# Fitting a helical minibinder to a transcobalamin-like domain

The target is a transcobalamin-like C-terminal domain-containing protein from Clostridia, and the sequence used may represent just one of its domains.

Target sequence: MKKIILLITLFLVACSSQEEPVSNFEVTFLIKCDTLLGNLDKIDEIKHSLIPDNGIIYENYALEAYEGESVFDILLRVTRDNKIHMEYVDTPIYNSAYIEGINNLYEFDAGNLSGWTYRVNDVFPNYGCSQYKVQAGDIVEWIYVYDKMLF

Starting binder, 70 residues: QSEEDEEEKEKLVYRVVRDIILHIKGAGIKDPEEKREFAEAFLEEASEYLSEDVVERAREIFEELLEAAQ

Co-folded model of the target and the binder:
Amino acid sequence: MKKIILLITLFLVACSSQEEPVSNFEVTFLIKCDTLLGNLDKIDEIKHSLIPDNGIIYENYALEAYEGESVFDILLRVTRDNKIHMEYVDTPIYNSAYIEGINNLYEFDAGNLSGWTYRVNDVFPNYGCSQYKVQAGDIVEWIYVYDKMLF
Amino acid sequence: QSEEDEEEKEKLVYRVVRDIILHIKGAGIKDPEEKREFAEAFLEEASEYLSEDVVERAREIFEELLEAAQ
Repeated sequence: MKKIILLITLFLVACSSQEEPVSNFEVTFLIKCDTLLGNLDKIDEIKHSLIPDNGIIYENYALEAYEGESVFDILLRVTRDNKIHMEYVDTPIYNSAYIEGINNLYEFDAGNLSGWTYRVNDVFPNYGCSQYKVQAGDIVEWIYVYDKMLF
Repeated sequence: QSEEDEEEKEKLVYRVVRDIILHIKGAGIKDPEEKREFAEAFLEEASEYLSEDVVERAREIFEELLEAAQ
């Protein structure tokens, strides 16, 4: 009689895991105007104090983010939570928010081509910040650009 | 037309030009003729949503910037 097989099933119960819930995911989120360091002559003297000495307005290398959040959604809560001024307009044609100013530094403050833009993992996306859904480990950078950077 | 309408149009023009240049940079396009071709295709697409005045002025400004960068 073959009676040995019945004992194996009892050892599989020990594989159940009681791990605590994992938080969503993390991204790196930066807001920088370091492009203006050494080029403050591009900006009205009244606004020079808006430029941090290291050009970094906000940095977090382990910012908690959630499935379905856009770059704009994160910018909105980051600036609100850290009392950083931010102004935007909705652009229905592009179905996205357009960022006019961060930290009282506005588009056109450093010339007609100056303004805020974002890149993800060193690439400037082809669509607006309301349309990019962040992924785990993304490096999101808001960057103030002006004419020398564009050509 | 009011002064505010012209200011809004001017902002839109420069936003479009900046957007073209950022996309060119993001695509890694270095050759001036390829930049020109990209910009023209971008403006052709945009002409379905933007007024002819905005598109034409954006084209002029982009060409001036491209020539100046040579």

The target's site spans strands carrying Tyr98, Glu100 and Thr117, loops carrying Glu107, Phe108, Leu113, Phe124 and Phe151, and a helical stretch around Leu150. The binder meets it mainly with helix 1.

All structures and effects here come from computation, not experiment. Each step mutates the reference, meaning the best design so far. Mutations are always in the binder, and target residues are identified as such.

## Helix 1 and the face of helix 3

Problem 1. Arg18 forms a salt bridge with target Glu107, hydrogen-bonds to target Tyr98 and the Ser114 backbone, and touches target Leu113. Lys25 meets target Met149 and Leu150. Would Arg18Pro with Lys25Arg change predicted binding?

Solution. Yes, it is far weaker, and no reliable complex emerges. Proline probably disrupts helix 1, though the two mutations are not tested separately.

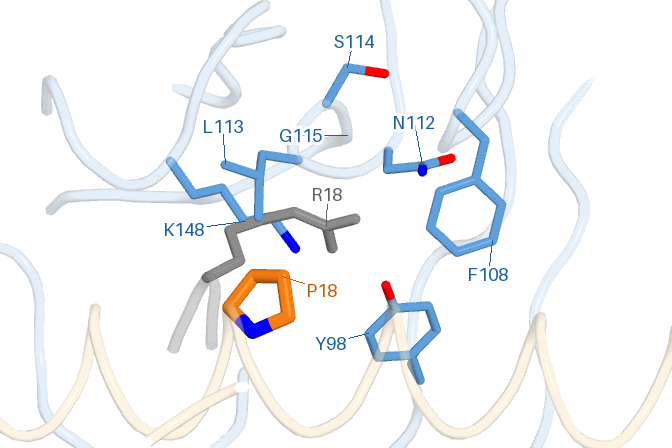
Arg18Pro near target Tyr98, Leu113 and Ser114, with the old side chain gray, the new one orange and target residues blue. Dashes in these pictures mark polar contacts in a single prediction; the description keeps to bonds found in a majority of the models.

Problem 2. His23 hydrogen-bonds to the backbone of target Asn126, while Leu65 in helix 3 rests on target Leu113 and Phe151. How would His23Gln with Leu65Ala change the modelled interaction?

Solution. They would strengthen it, and this design becomes the reference. Gln23 bonds to the target's Pro125 backbone, and Ala65 keeps the contact with target Phe151, which binder Leu66 now also reaches. The smaller alanine may let helix 3 settle, but either mutation could be responsible.

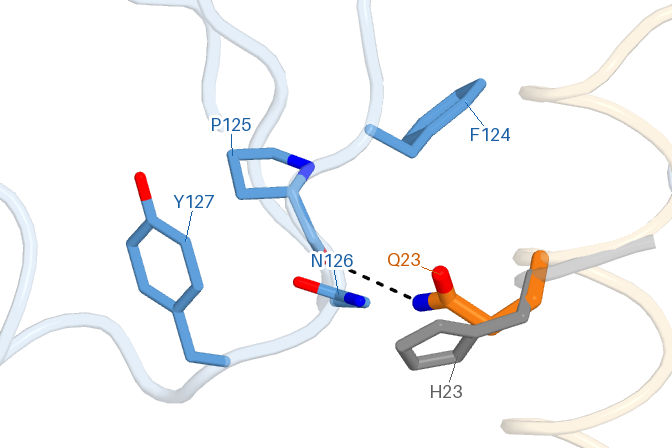
His23Gln beside target Phe124, Pro125 and Asn126.

Problem 3. Tyr14 touches target Phe108 and hydrogen-bonds to target Asn112. Ile21 lies against target Leu150 and Phe151. Do Tyr14Glu and Ile21Thr sacrifice predicted binding strength?

Solution. Yes, strength falls. Glu14 trades Asn112 for a bond to the target's Leu113 backbone, while Thr21 keeps both partners. Smaller, more polar side chains probably cover these hydrophobic surfaces less well.

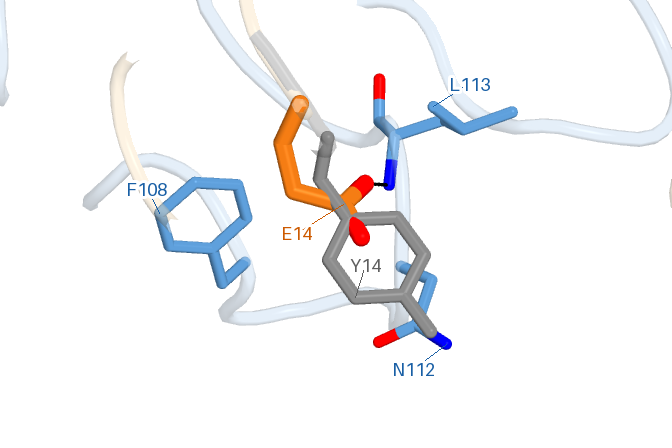
Tyr14Glu with target Phe108, Asn112 and Leu113.

Problem 4. Arg18 reaches target Tyr98, Glu107, Leu113 and Ser114, and Leu66 touches target Phe151. What do you predict for target engagement after Arg18Gln and Leu66Lys?

Solution. Engagement is probably much weaker. Gln18 retains only Leu113 and Ser114, Lys66 finds no lasting partner, and binder Gln23 loses its backbone bond. The likely problem is that nothing replaces the lost contacts.

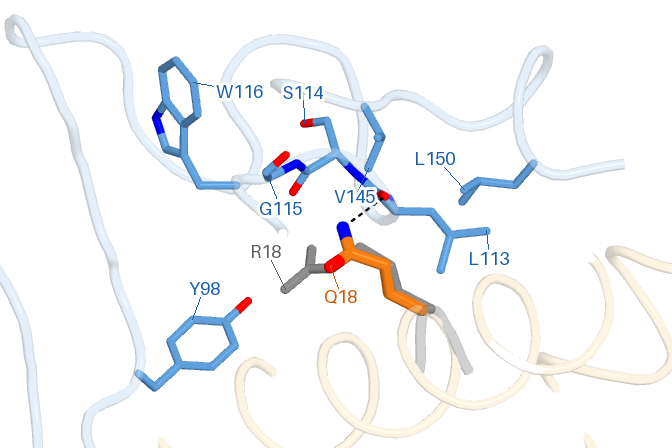
Arg18Gln near target Tyr98, Leu113 and Ser114.

## Around target Tyr98 and Leu150

Problem 5. Lys11 touches target Phe108, Arg15 pairs with target Glu100 and Glu107, Arg18 also pairs with target Glu107, and Lys25 bonds to the target's Met149 backbone. What consequence do Lys11Val, Arg15Glu, Arg18Tyr and Lys25Trp have for modelled binding?

Solution. It becomes far weaker, with no dependable binding arrangement. Removing four positive charges and placing a negative one opposite the target's glutamates plausibly turns attraction into repulsion.

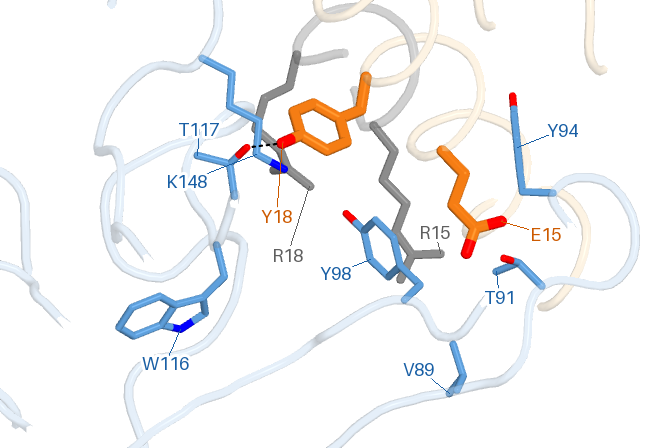
Arg18Tyr and Arg15Glu near target Tyr94, Tyr98 and Trp116.

Problem 6. Arg18 links target Tyr98, Glu107 and Ser114, and Ile21 sits on target Leu150 and Phe151. Would Arg18Leu with Ile21Arg alter predicted binding?

Solution. Yes, it is much weaker. Leu18 touches only target Val145. Arg21 gains a salt bridge with target Asp147, but both it and binder Leu66 lose target Phe151. A charge may be a poor match for this hydrophobic patch, though the pair cannot be disentangled here.

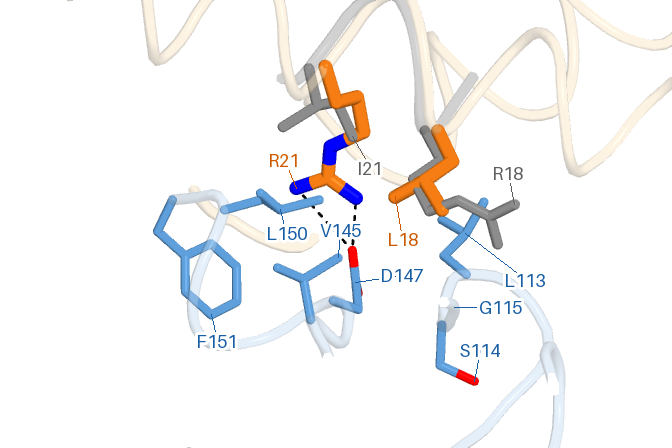
Arg18Leu and Ile21Arg with target Val145, Asp147, Leu150 and Phe151.

Problem 7. Leu22 nestles among target Thr117, Phe124 and Leu150, one turn from Arg18 and its bridge to target Glu107. How would Arg18Ser with Leu22Phe change the computed interaction?

Solution. They would weaken it. The binder shifts, leaving Ser18 against target Lys148 and Phe22 touching only target Thr117. Binder Ile21 slips off target Leu150 and Phe151. The ring may be too bulky, or serine too small to hold the helix in place.

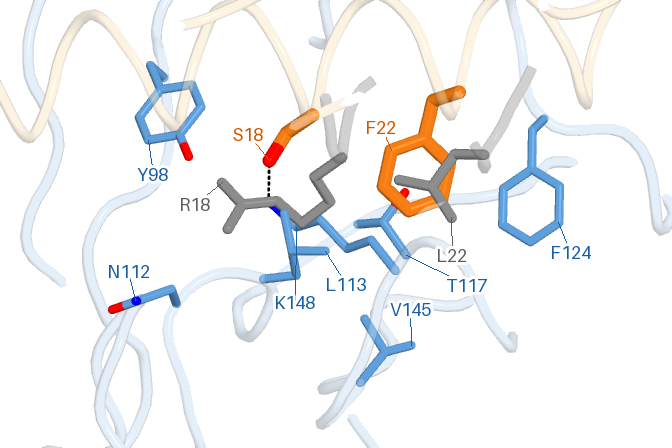
Arg18Ser and Leu22Phe near target Thr117, Phe124 and Lys148.

Problem 8. Arg15 lies on target Tyr98 while bridging target Glu100 and Glu107, and Ala65 touches target Phe151. Do Arg15Pro and Ala65Ile sacrifice modelled strength?

Solution. Yes, a great deal, and the binder cannot be placed with confidence. Proline removes the charge and probably distorts helix 1. Isoleucine's share is unknown.

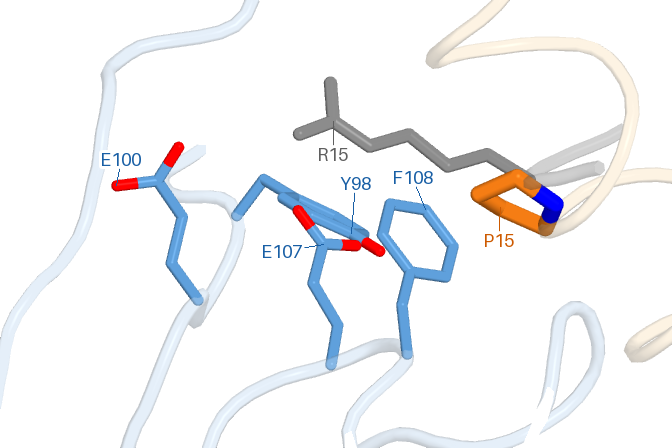
Arg15Pro facing target Tyr98, Glu100 and Glu107.

## The target's Phe108, Phe124 and Phe151 loops

Problem 9. Tyr14 contacts target Phe108 and hydrogen-bonds to target Asn112, whereas Phe62 in helix 3 only grazes target Phe151. How do you predict engagement responds to Tyr14Arg and Phe62Arg?

Solution. It probably weakens. Arg14 keeps both neighbours without the hydrogen bond, Arg62 makes no lasting contact, and binder Leu66 leaves target Phe151. Phe62 may help support helix 3.

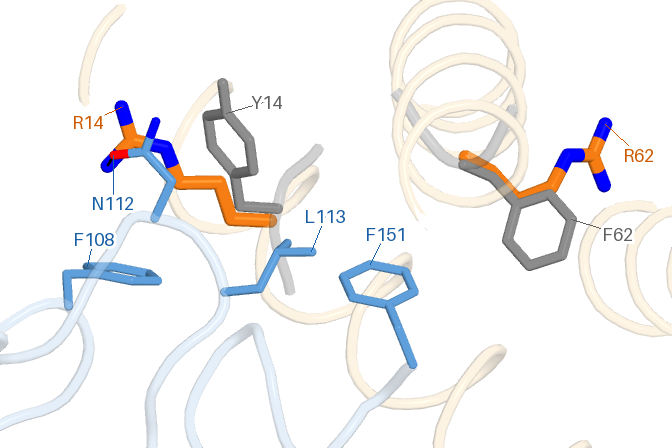
Tyr14Arg and Phe62Arg with target Phe108, Asn112 and Phe151.

Problem 10. Leu22 touches target Thr117, Phe124 and Leu150, and Gly26 just brushes target Phe124. What consequence do Leu22Lys and Gly26Lys have for predicted binding?

Solution. It becomes far weaker. Lys22 hydrogen-bonds to target Thr117 but loses target Leu150, and Lys26 bonds to the target's Phe124 backbone. These bonds probably cannot repay the cost of crowding charges against a largely hydrophobic surface.

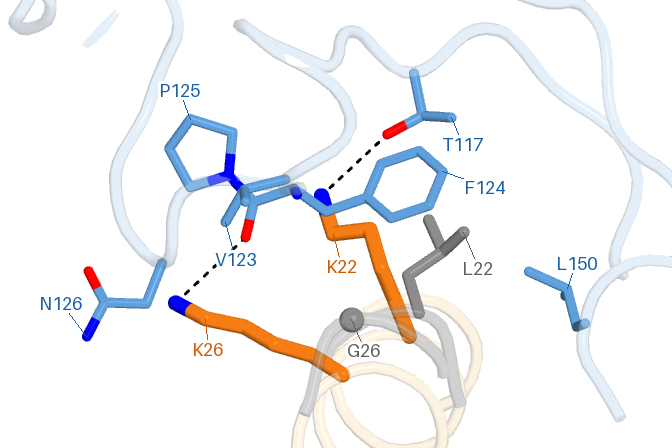
Leu22Lys and Gly26Lys beside target Thr117, Phe124 and Leu150.

Problem 11. Val17 rests on target Leu113, and Ile21 on target Leu150 and Phe151. Would Val17Ile with Ile21Trp leave the modelled binder holding on any differently?

Solution. No, essentially no differently, so the reference stays. Both residues keep their partners. Binder Arg18 gains target Val145, while binder Leu66 and Ala69 lose target Phe151. The larger ring may make up for the helix 3 contacts that disappear.

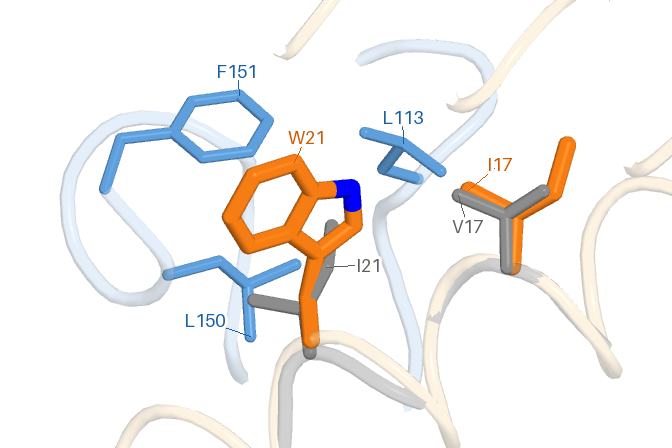
Ile21Trp and Val17Ile against target Leu113, Leu150 and Phe151.

Problem 12. Arg15 and Arg18 both contact target Tyr98 and Glu107, and Arg15 also reaches target Glu100. How would Arg15Ser with Arg18Asn change the predicted interaction?

Solution. They would weaken it greatly, leaving no trustworthy model of the complex. These short, neutral side chains presumably supply neither salt bridges nor much hydrophobic surface.

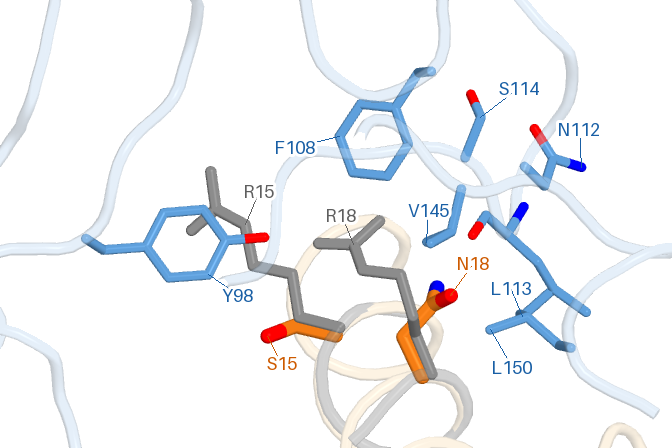
Arg18Asn and Arg15Ser, overlaid on the reference's pose, near target Tyr98, Leu113 and Ser114.

Problem 13. Lys11 lies along target Phe108, and Phe62 makes glancing contact with target Phe151. Do Lys11Met and Phe62Asn sacrifice computed binding strength?

Solution. Yes, a large amount. Met11 still touches Phe108, Asn62 has no lasting partner, and binder Leu66 loses target Phe151. The contacts alone do not explain so large a drop. Phe62 may stabilize the binder's fold, or Lys11's charge may matter.

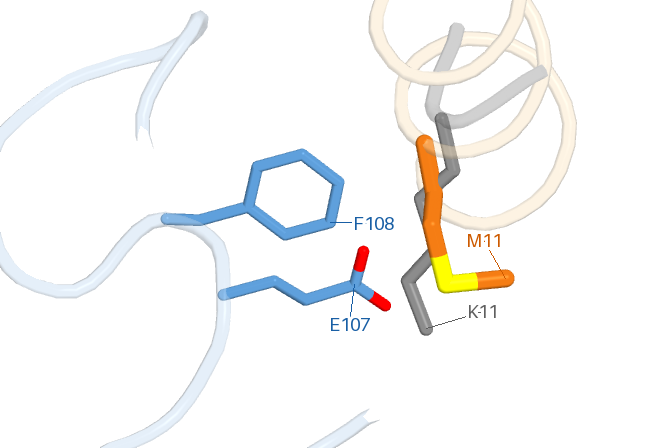
Lys11Met beside target Glu107 and Phe108.

Problem 14. Ile21 covers target Leu150 and Phe151, and Leu22 touches target Thr117, Phe124 and Leu150. What do you predict for engagement after Ile21Val and Leu22Val?

Solution. It is probably stronger, and both valines enter the reference. They keep all those partners, while binder Arg18 gains target Gly115 and Val145, and binder Gln23 adds a bond to the target's Phe124 backbone. Together, the smaller side chains may let helix 1 sit closer.

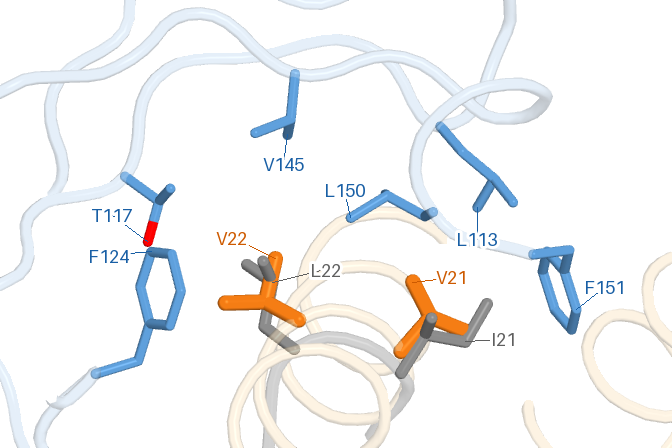
Leu22Val and Ile21Val with target Thr117, Phe124, Leu150 and Phe151.

## Across the site, from target Tyr94 to Leu113

Problem 15. Arg15 bridges target Glu100 and Glu107, Val17 touches target Leu113, Gln23 bonds to the target's Phe124 and Pro125 backbone, and Ala69 meets target Phe151. What consequence do Arg15Lys, Val17Ala, Gln23Lys and Ala69Tyr have for predicted binding?

Solution. It becomes much weaker. The binder moves, so Lys15 turns to target Tyr94 and binder Lys11 takes over the glutamates. Ala17 scarcely reaches Leu113. Lys23 and Tyr69 add contacts, but binder Tyr14 loses its hydrogen bond and binder Val22 leaves target Thr117. Keeping the charge at position 15 apparently does not secure the fit in this combination.

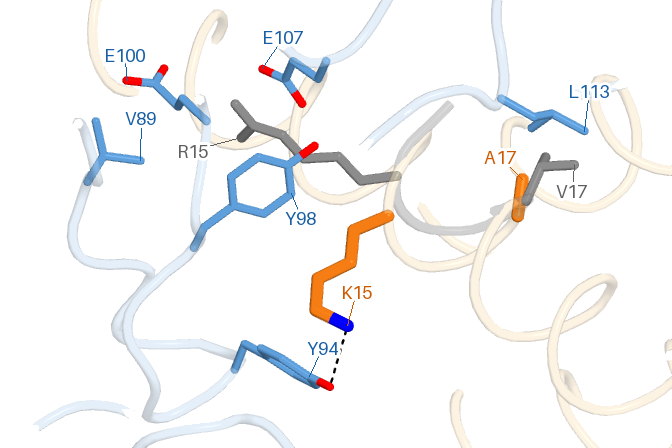
Arg15Lys and Val17Ala near target Tyr94, Tyr98, Glu100 and Leu113.

Problem 16. Arg18 bonds to target Tyr98 and Glu107 and lies over target Leu113, Ser114, Gly115 and Val145. Val21 touches target Leu150 and Phe151, Lys25 meets target Met149 and Leu150, and Ile61 has no stable partner. Would Arg18Leu, Val21Leu, Lys25His and Ile61Leu change modelled binding?

Solution. Yes, it is stronger, and all four join the reference. Leu18 gives up the polar bonds but covers the same four residues. Leu21 adds target Asp147, His25 touches target Phe124 and bonds to the target's Leu150 backbone, and Leu61 reaches target Leu113. Broader packing apparently outweighs the lost salt bridge. Arg18Leu also appears in step 6, beside Arg21, so its value seems to depend on its neighbours.

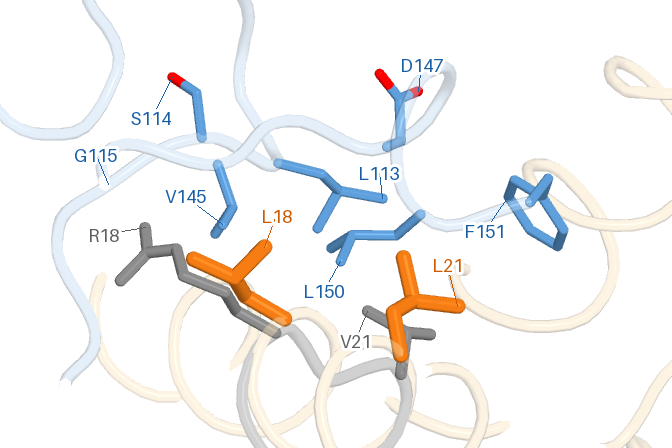
Arg18Leu and Val21Leu against target Leu113, Val145, Asp147 and Leu150.

Problem 17. Arg15 contacts target Tyr98, Glu100 and Glu107, and His25 contacts target Phe124 and Leu150. How would Arg15Leu with His25Tyr change the computed interaction?

Solution. They would weaken it sharply, and no convincing complex forms. Leucine probably cannot stand in for the reference's remaining salt bridges, though tyrosine may contribute to the loss.

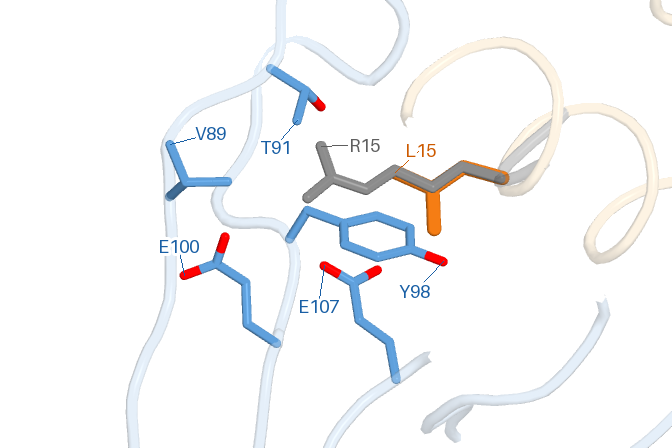
Arg15Leu, overlaid on the reference's pose, near target Tyr98, Glu100 and Glu107.

Problem 18. Asp19 has no consistent target contact, and Leu66 touches target Phe151. Do Asp19Trp and Leu66Tyr sacrifice predicted strength?

Solution. Yes, strength declines. Trp19 hydrogen-bonds to target Tyr94 and Asn126 and touches target Tyr127. Tyr66 keeps Phe151, but binder Leu61 loses target Leu113. The added bulk may unsettle helix 3, though the contacts give no clear explanation.

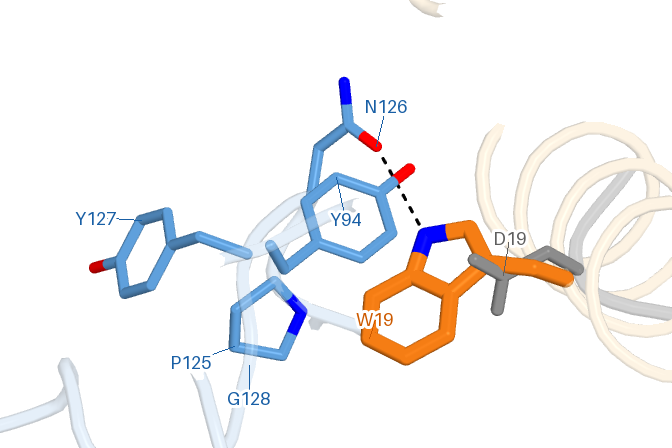
Asp19Trp among target Tyr94, Asn126 and Tyr127.

Problem 19. Val17 sits on target Leu113, and Gly26 lightly touches target Phe124. What do you predict for engagement after Val17Met and Gly26Met?

Solution. It is probably far weaker. Each methionine touches the same partner as before, but binder Leu18 loses target Leu113, binder Leu21 loses target Asp147, and binder His25 loses its backbone bond. The longer side chains may prop helix 1 away from the surface.

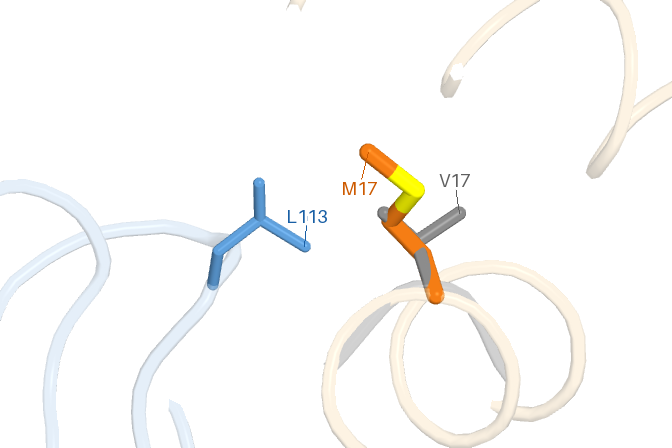
Val17Met beside target Leu113.

## The whole interface

The best design comes from step 16 and is predicted to bind far better than the start, with a confidently modelled interface. It carries Arg18Leu, Ile21Leu, Leu22Val, His23Gln, Lys25His, Ile61Leu and Leu65Ala.

Final binder: QSEEDEEEKEKLVYRVVLDILVQIHGAGIKDPEEKREFAEAFLEEASEYLSEDVVERARELFEEALEAAQ

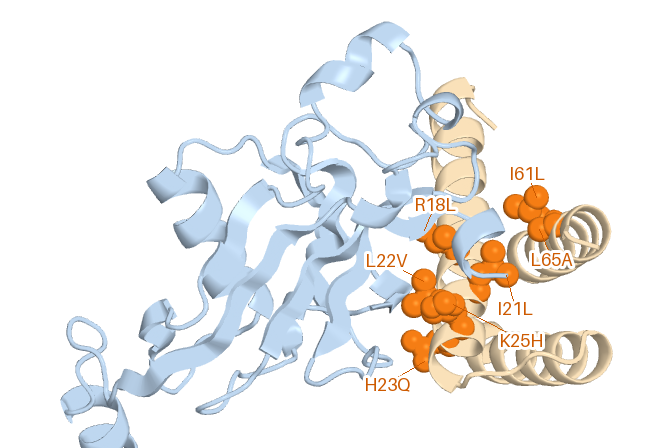
The final complex, with the target pale blue, the binder pale orange and side chains that differ from the start as orange spheres.

The predictions favor a binder that keeps Arg15 opposite target Glu100 and Glu107, with Lys11 and Tyr14 against the target's Phe108 loop. Further along helix 1, they favor moderately sized hydrophobic residues: Val17 on target Leu113, Leu18 over target Gly115 and Val145, Leu21 on target Leu150 and Phe151, and Val22 against target Thr117 and Phe124. Gln23 and His25 supply hydrogen bonds to the target's backbone. From helix 3, Leu61 meets target Leu113, while Ala65, Leu66 and Ala69 gather around target Phe151.

Because mutations arrive in groups, individual contributions remain uncertain. Within that limit, the predictions argue against proline in helix 1, replacing Arg15, small polar residues at binder position 18, charges at 21 or 22, long side chains at 26, and polar replacements for Phe62. New hydrogen bonds or salt bridges appear to offer little when they come at the expense of close hydrophobic packing.